# Side-chain swaps in a minibinder against CheW

The target is the chemotaxis protein CheW from Alteromonadales.

Target sequence: MISELNLQQQKGVKQFLTFIMADEEYGVDILTVQEIRSWEEITVLPNAPEFVKGVINLRGTIVPIIDLRLRFGLPSIEYGPLTVVIVVKIEFEQDSKIIGITVDAVSEVYSISEQDAKAVPSISETNNDDYVAGLVNVGEKMVALIDLQKTMNI

Starting binder sequence: SVREKVRELNAVVRLGHELHRQGKLTKKVINEVLDEFNEILREFKRVAPEEFLERLKREDPEAYKEVMKYQ

Computed backbone of the complex, before any changes:
Amino acid sequence: MISELNLQQQKGVKQFLTFIMADEEYGVDILTVQEIRSWEEITVLPNAPEFVKGVINLRGTIVPIIDLRLRFGLPSIEYGPLTVVIVVKIEFEQDSKIIGITVDAVSEVYSISEQDAKAVPSISETNNDDYVAGLVNVGEKMVALIDLQKTMNI
Amino acid sequence: SVREKVRELNAVVRLGHELHRQGKLTKKVINEVLDEFNEILREFKRVAPEEFLERLKREDPEAYKEVMKYQ
């Protein structure tokens, strides 16, 4: 049986699901995406940290929903029926984690060669850029590729 | 094919945006669009390993033989 890890060892083109947060475009490897849910399916948790917006029940597993705009210190907008939750599974050396992230809108799925991704310039001393694994130009726009493993260490 | 599934995913995303622009994105319609996206996503995840193996067999037969030992 071919494992998901063996597929990840091969260089080349990967597919990214891109989305908008605070008018900027971000992307995650589409193979990490488990499904997309509407915001209205979320059970809101009013006593949780501000960036933890709630949970969903994914086939018996309680999955936390994170607002990455708040995590990144970006402006936030009111959630509504157009708000989408992208459920991702992140592999670590010894386990995996499943989280949902809220986004302002889904944008596109792009095929991106890893050789086209550029290192994030180190301009700030704040380390907020640690959540971005790389930058890539797609057409006339810049897409920030999210480092899901560092995002999960919140 | 992976390329075909990427086109299908984007078509569903574009449909959702168009319905939103027209003011037709009701709760029921949103759920139907997302259900279709999720179906295609599952198909993408099923076909992507197969297309990878076909390309590997063609372009790097020795790596292909190594991977197939675990079949």

Nothing here is measured: every structure and every effect on binding is a computed prediction.

## V13I

The starting binder is the first template, the best design so far. Its Val13, in helix 1, rests against target Val106. What does one more methylene group do?

Result: A large predicted gain, and V13I joins the template. Ile13 keeps target Val106 and reaches Glu108, probably fitting that strand more closely. Elsewhere, binder Lys27 gains hydrogen bonds to target Ser38, Trp39 and Pro81, while binder His20 leaves target Leu82.

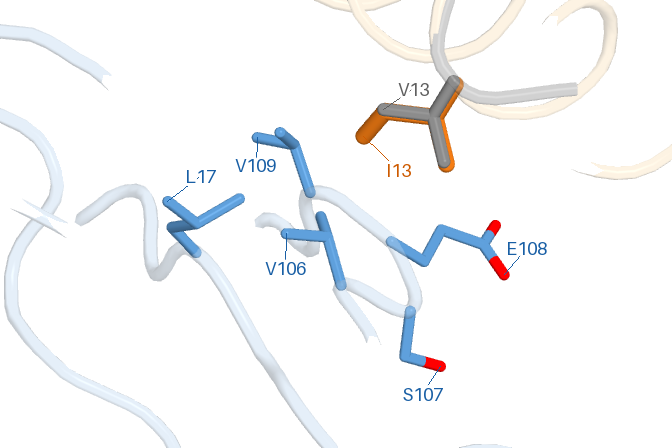
V13I, with the old side chain gray, the new one orange, and target residues including Val106 and Glu108 blue. In every panel, a dashed line is a polar contact in that particular model; a bond that most other predictions lack is treated as absent in the text.

## I30Q

Binder Ile30, in helix 2, lies against target Leu82. How does a polar glutamine compare?

Result: Predicted binding is stronger, so the swap is kept. Gln30 still touches target Leu82 and now hydrogen-bonds to its backbone and to Ser38. The amide seems to suit this polar patch, even though binder Lys27 gives up its bonds to target Ser38 and Pro81.

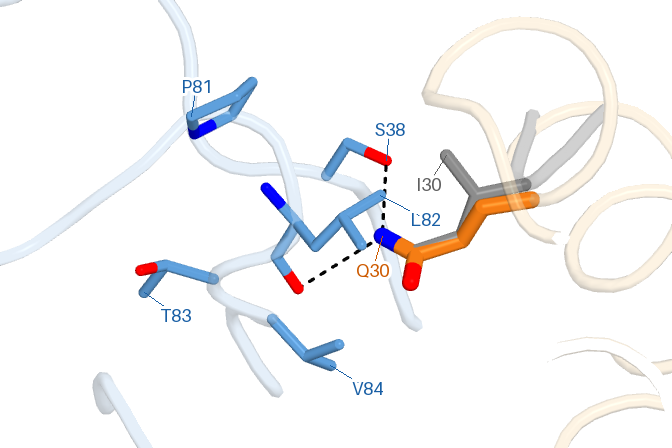
I30Q beside target Ser38, Pro81 and Leu82.

## F37R

Binder Phe37, in helix 2, presses on target Leu17 and Ile36. What happens with arginine there?

Result: The mutant is far less likely to bind, by the model, and Phe37 stays. No reliable bound arrangement emerges. A plausible cause is the cost of burying a charge against two hydrophobic side chains.

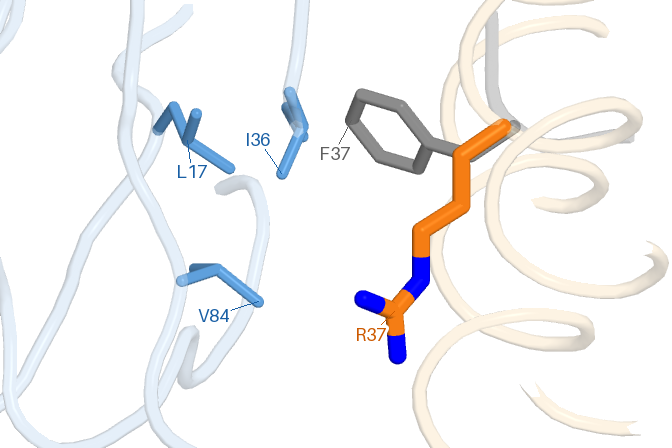
F37R with target Leu17, Ile36 and Val84.

## L53M

Binder Leu53, in helix 2, has no consistent contact with the target. Does a more flexible methionine matter?

Result: Predicted binding is essentially unchanged, and the template keeps leucine. Met53 finds no lasting partner either, and both residues are hydrophobic and comfortable in a helix.

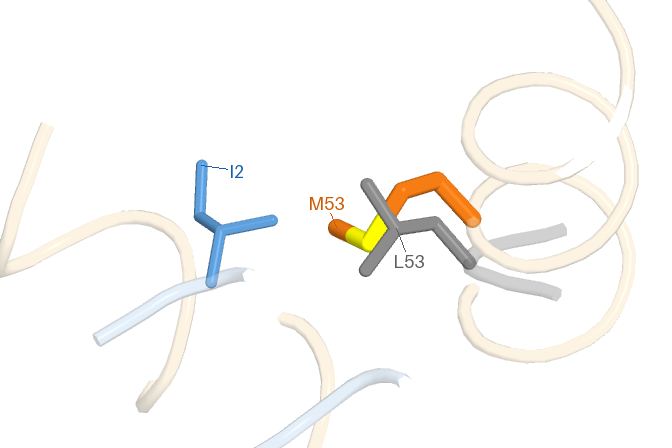
L53M with target Ile2.

## N31Y + P49I

In binder helix 2, Asn31 hydrogen-bonds to target Ser38, while Pro49 makes no regular contact. What follows from tyrosine and isoleucine, respectively?

Result: A predicted gain, and both swaps are carried forward. Tyr31 leans on target Ser38, and Ile49 meets target Glu4. Binder Lys45 adds a salt bridge to that glutamate and binder Phe52 reaches target Asn6, although binder Phe44 loses target Leu31. Removing proline may steady the binder beside the target's N-terminal helix, but neither swap can be credited alone.

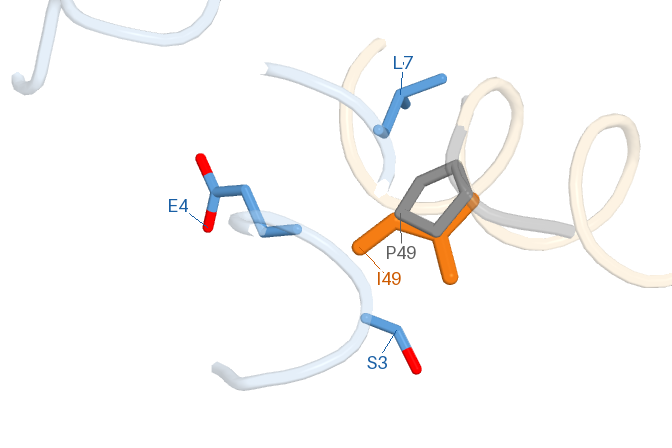
P49I near target Ser3, Glu4 and Leu7.

## V2L + K27W

Binder Val2, in helix 1, grazes target Gln15. Binder Lys27, in helix 2, touches target Pro81 and hydrogen-bonds to the backbones of Trp39 and Pro81. How do two bulkier residues fare?

Result: Predicted binding is much weaker, and neither swap is kept. Leu2 has no stable contact, and Trp27 touches target Pro81 without the hydrogen bonds. The binder shifts, gaining contacts with target Glu108 and Leu82 but pulling its own Leu9 and Asn10 off target Val109. That displacement may explain the loss, and either swap could cause it.

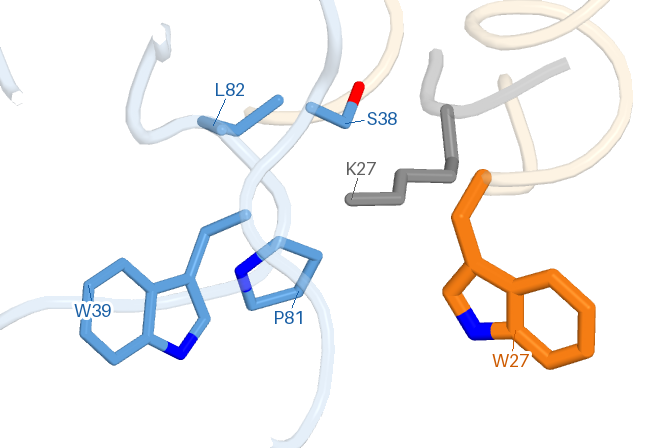
K27W beside target Trp39 and Pro81.

## I13T + F37W

Binder Ile13 contacts target Val106 and Glu108, and binder Phe37 covers target Leu17 and Ile36. What if the first becomes smaller and polar while the second grows?

Result: The model sees little difference, so the template stands. Thr13 settles on target Ser107, and Trp37 keeps phenylalanine's partners. At the target's Pro81 and Leu82, binder His20 gains contacts as binder Lys27 loses some. Each swap may be harmless, or one may offset the other.

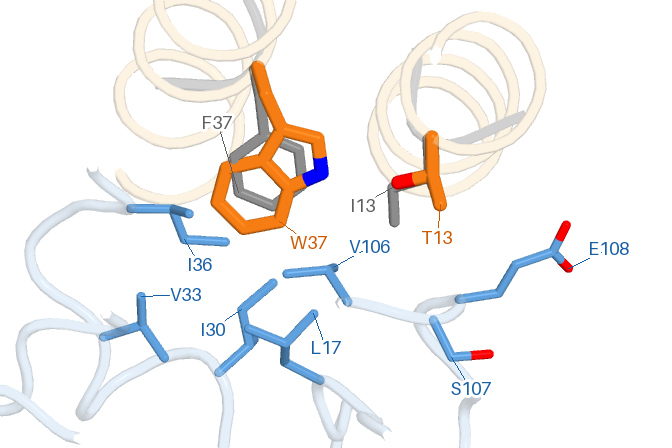
I13T + F37W among target Leu17, Ile36, Val106, Ser107 and Glu108.

## F37L

The ring of binder Phe37 spans target Leu17 and Ile36. What does a smaller, aliphatic leucine do in its place?

Result: The mutant is about as likely to bind, by the model, and is not adopted. Leu37 holds target Ile36 but loses Leu17. Taken with the arginine and tryptophan mutants, this suggests that hydrophobic cover for Ile36 matters more than an aromatic ring.

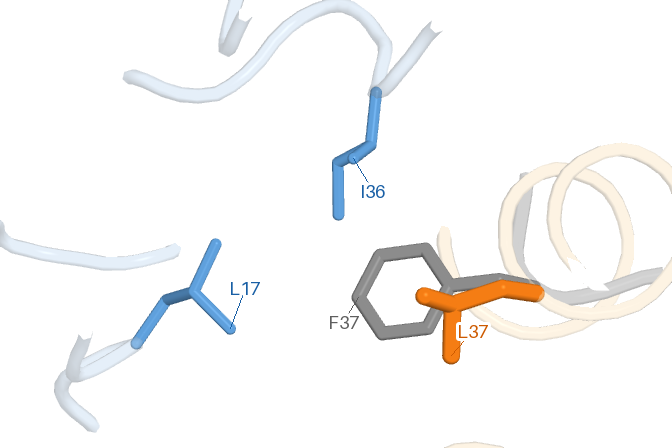
F37L against target Leu17 and Ile36.

## I49Y

Binder Ile49 sits against target Glu4. What is the effect of a tyrosine?

Result: Neither a predicted gain nor a loss, and Ile49 remains. Tyr49 makes no persistent contact. Binder Lys27 and Tyr31 release target Pro81 and Ser38, respectively, while binder Phe44 recovers target Leu31. Isoleucine's contact with Glu4 therefore looks dispensable.

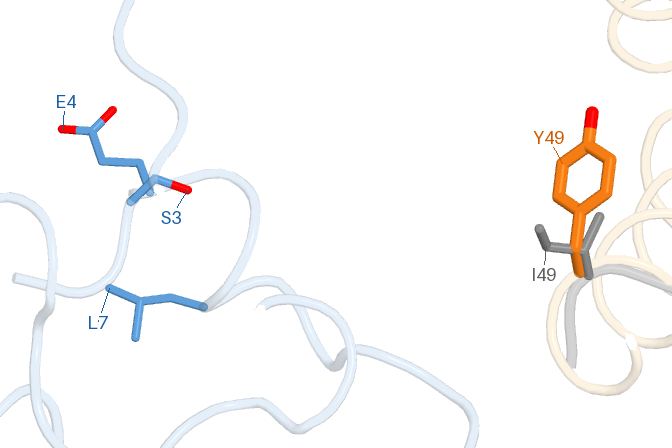
I49Y near target Ser3, Glu4 and Leu7.

## V67I

Binder Val67, in helix 3, only brushes target Ser3 and Asn6. Does lengthening it change anything?

Result: Predicted binding holds level, and the template keeps valine. Ile67 rests on target Asn6, but extra hydrocarbon against a polar side chain probably contributes little.

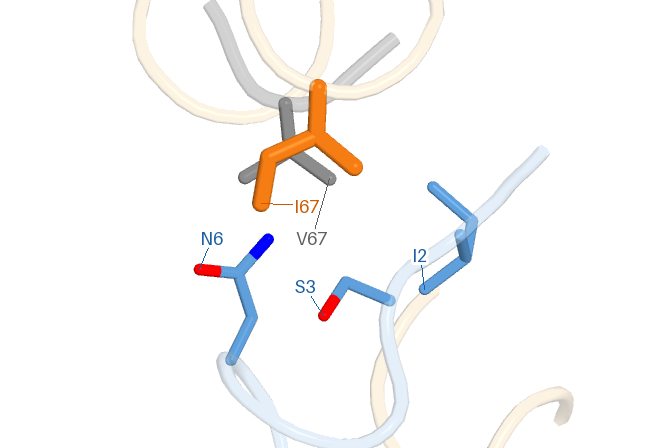
V67I with target Ile2, Ser3 and Asn6.

## L25K

Binder Leu25, in the loop between helices 1 and 2, makes glancing contact with target Leu82. How does a charged lysine fare?

Result: There is no appreciable predicted change, and the swap is left out. Lys25 skims Leu82 just as lightly, presumably with its charge in water. Binder Lys27 loses its backbone hydrogen bonds and binder Tyr31 leaves target Ser38, which suggests those contacts are not essential.

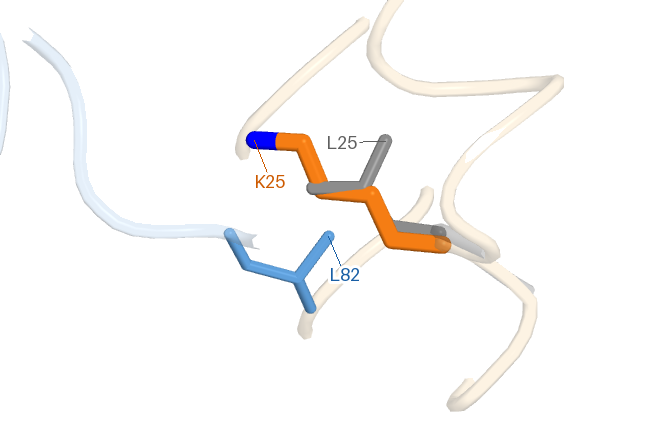
L25K beside target Leu82.

## V6I

Binder Val6, in helix 1, sits on target Val109. What does an added methylene group do here?

Result: A large predicted loss, so Val6 stays. Ile6 touches target Gln15 as well as Val109, while distant binder Lys27 lets go of target Trp39 and Pro81. L25K loses similar bonds harmlessly, so the contacts do not explain the drop well. The site may simply be too tight for isoleucine.

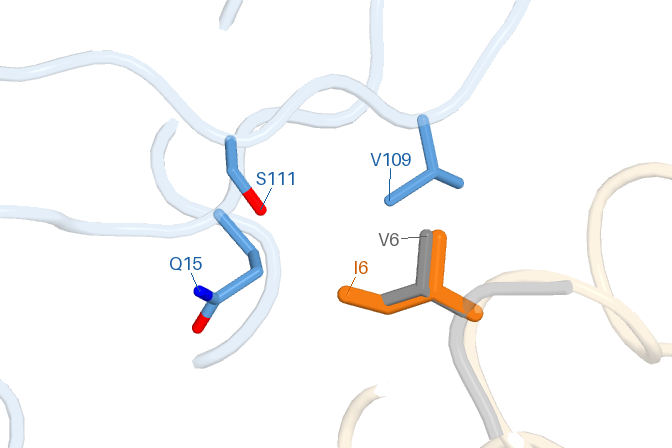
V6I with target Gln15, Val109 and Ser111.

## N38W

Binder Asn38, in helix 2, lies against target Glu35 and hydrogen-bonds to the backbone of target Ile36. What comes of exchanging its amide for an indole?

Result: By the model, binding becomes far less likely, and the template is unaltered. The mutant cannot be placed on the target with confidence. Tryptophan probably both forfeits the backbone bond and crowds the strand.

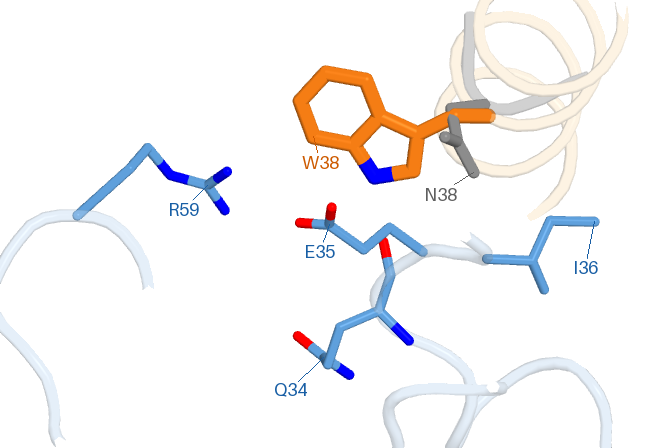
N38W laid onto the template's pose, with target Gln34, Glu35, Ile36 and Arg59.

## Y70F + Q71T

At the binder's C-terminus, Tyr70 touches target Ile2 and Gln71 hydrogen-bonds to target Ser3. What if one loses its hydroxyl and the other is shortened?

Result: Predicted binding is much the same, and neither swap is taken up. Both contacts disappear, as does that of binder Tyr31 with target Ser38. Chain ends are often mobile, which may be why these terminal contacts count for little.

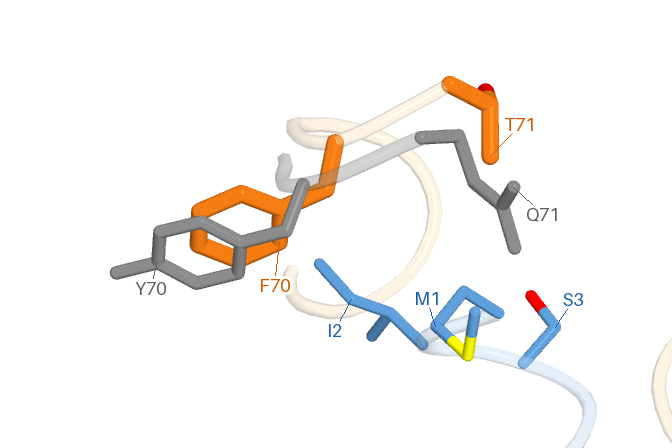
Y70F + Q71T near target Met1, Ile2 and Ser3.

## A11E + F52E

Binder Ala11, in helix 1, has no regular target partner, while binder Phe52, in helix 2, lies across target Asn6, Leu7 and Gln10. What do two glutamates do?

Result: The pair brings a large predicted loss and is dropped. Glu11 still has no partner, Glu52 retains only target Leu7, and contacts around target Pro81 and Leu82 rearrange. Replacing a broad ring with a charge beside leucine is the likelier cause, though A11E cannot be ruled out.

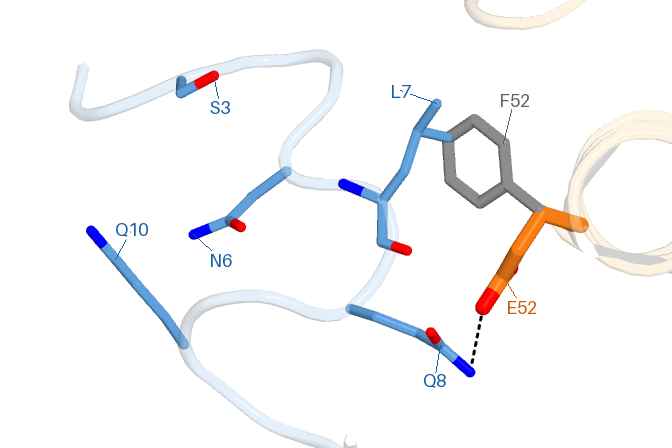
F52E against target Asn6, Leu7 and Gln10.

## I49M + L53P

In binder helix 2, Ile49 contacts target Glu4 and Leu53 just reaches target Ser3. How do methionine and proline compare?

Result: Predicted binding is far weaker, and the template stays. Neither new residue holds a contact, and the binder moves: its Lys27 leaves target Trp39 and Pro81, while its Val2 and His20 gain contacts. Since I49Y and L53M are tolerated, proline disrupting the helix is the likely reason, although it is not tested alone.

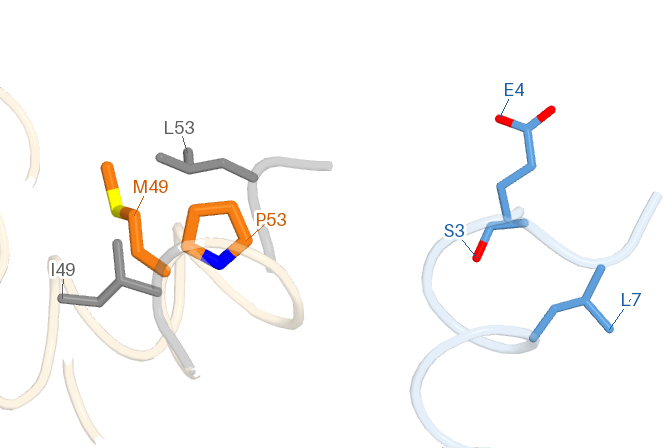
I49M + L53P near target Ser3, Glu4 and Leu7.

## What CheW wants from a binder

The best design overall is V13I + I30Q + N31Y + P49I, which the model finds far more likely to bind than the start, with a confidently predicted interface.

Final binder sequence: SVREKVRELNAVIRLGHELHRQGKLTKKVQYEVLDEFNEILREFKRVAIEEFLERLKREDPEAYKEVMKYQ

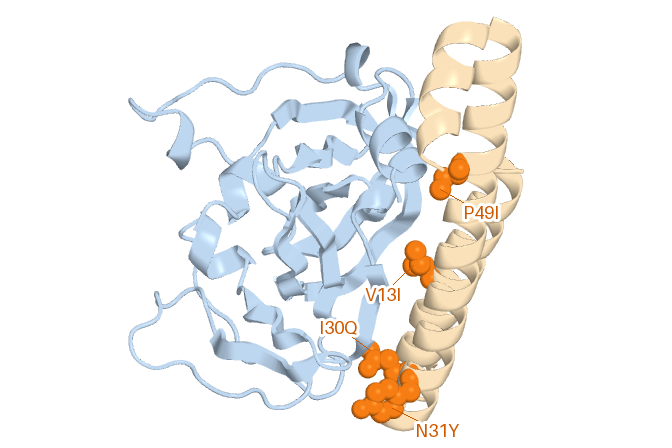
The final complex, with the target pale blue, the binder pale orange and side chains that differ from the start as orange spheres.

Along the target strand from Val106 to Val109, the predictions favor closely sized side chains on binder helix 1: valine over isoleucine at position 6, but isoleucine over valine at 13, where threonine is also tolerated alongside F37W. Binder Asn10 and His17 hydrogen-bond to this strand's backbone, and binder Arg14 pairs with target Glu108.

On binder helix 2, they favor a hydrophobic residue at 37 over target Ile36, a compact asparagine at 38 for that residue's backbone, and glutamine at 30 to link target Ser38 and Leu82. Binder Leu34, Leu41, Phe44 and Lys45 extend this face but are untested, and Phe52 appears worth keeping against the target's N-terminal helix. Binder positions 25, 49, 67, 70 and 71 allow some variation.

The predictions argue against arginine at binder position 37 and added bulk at 6 or 38. Less certainly, because the swaps come in pairs, they also disfavor glutamate at 52, proline late in helix 2, and enlarging positions 2 and 27 together.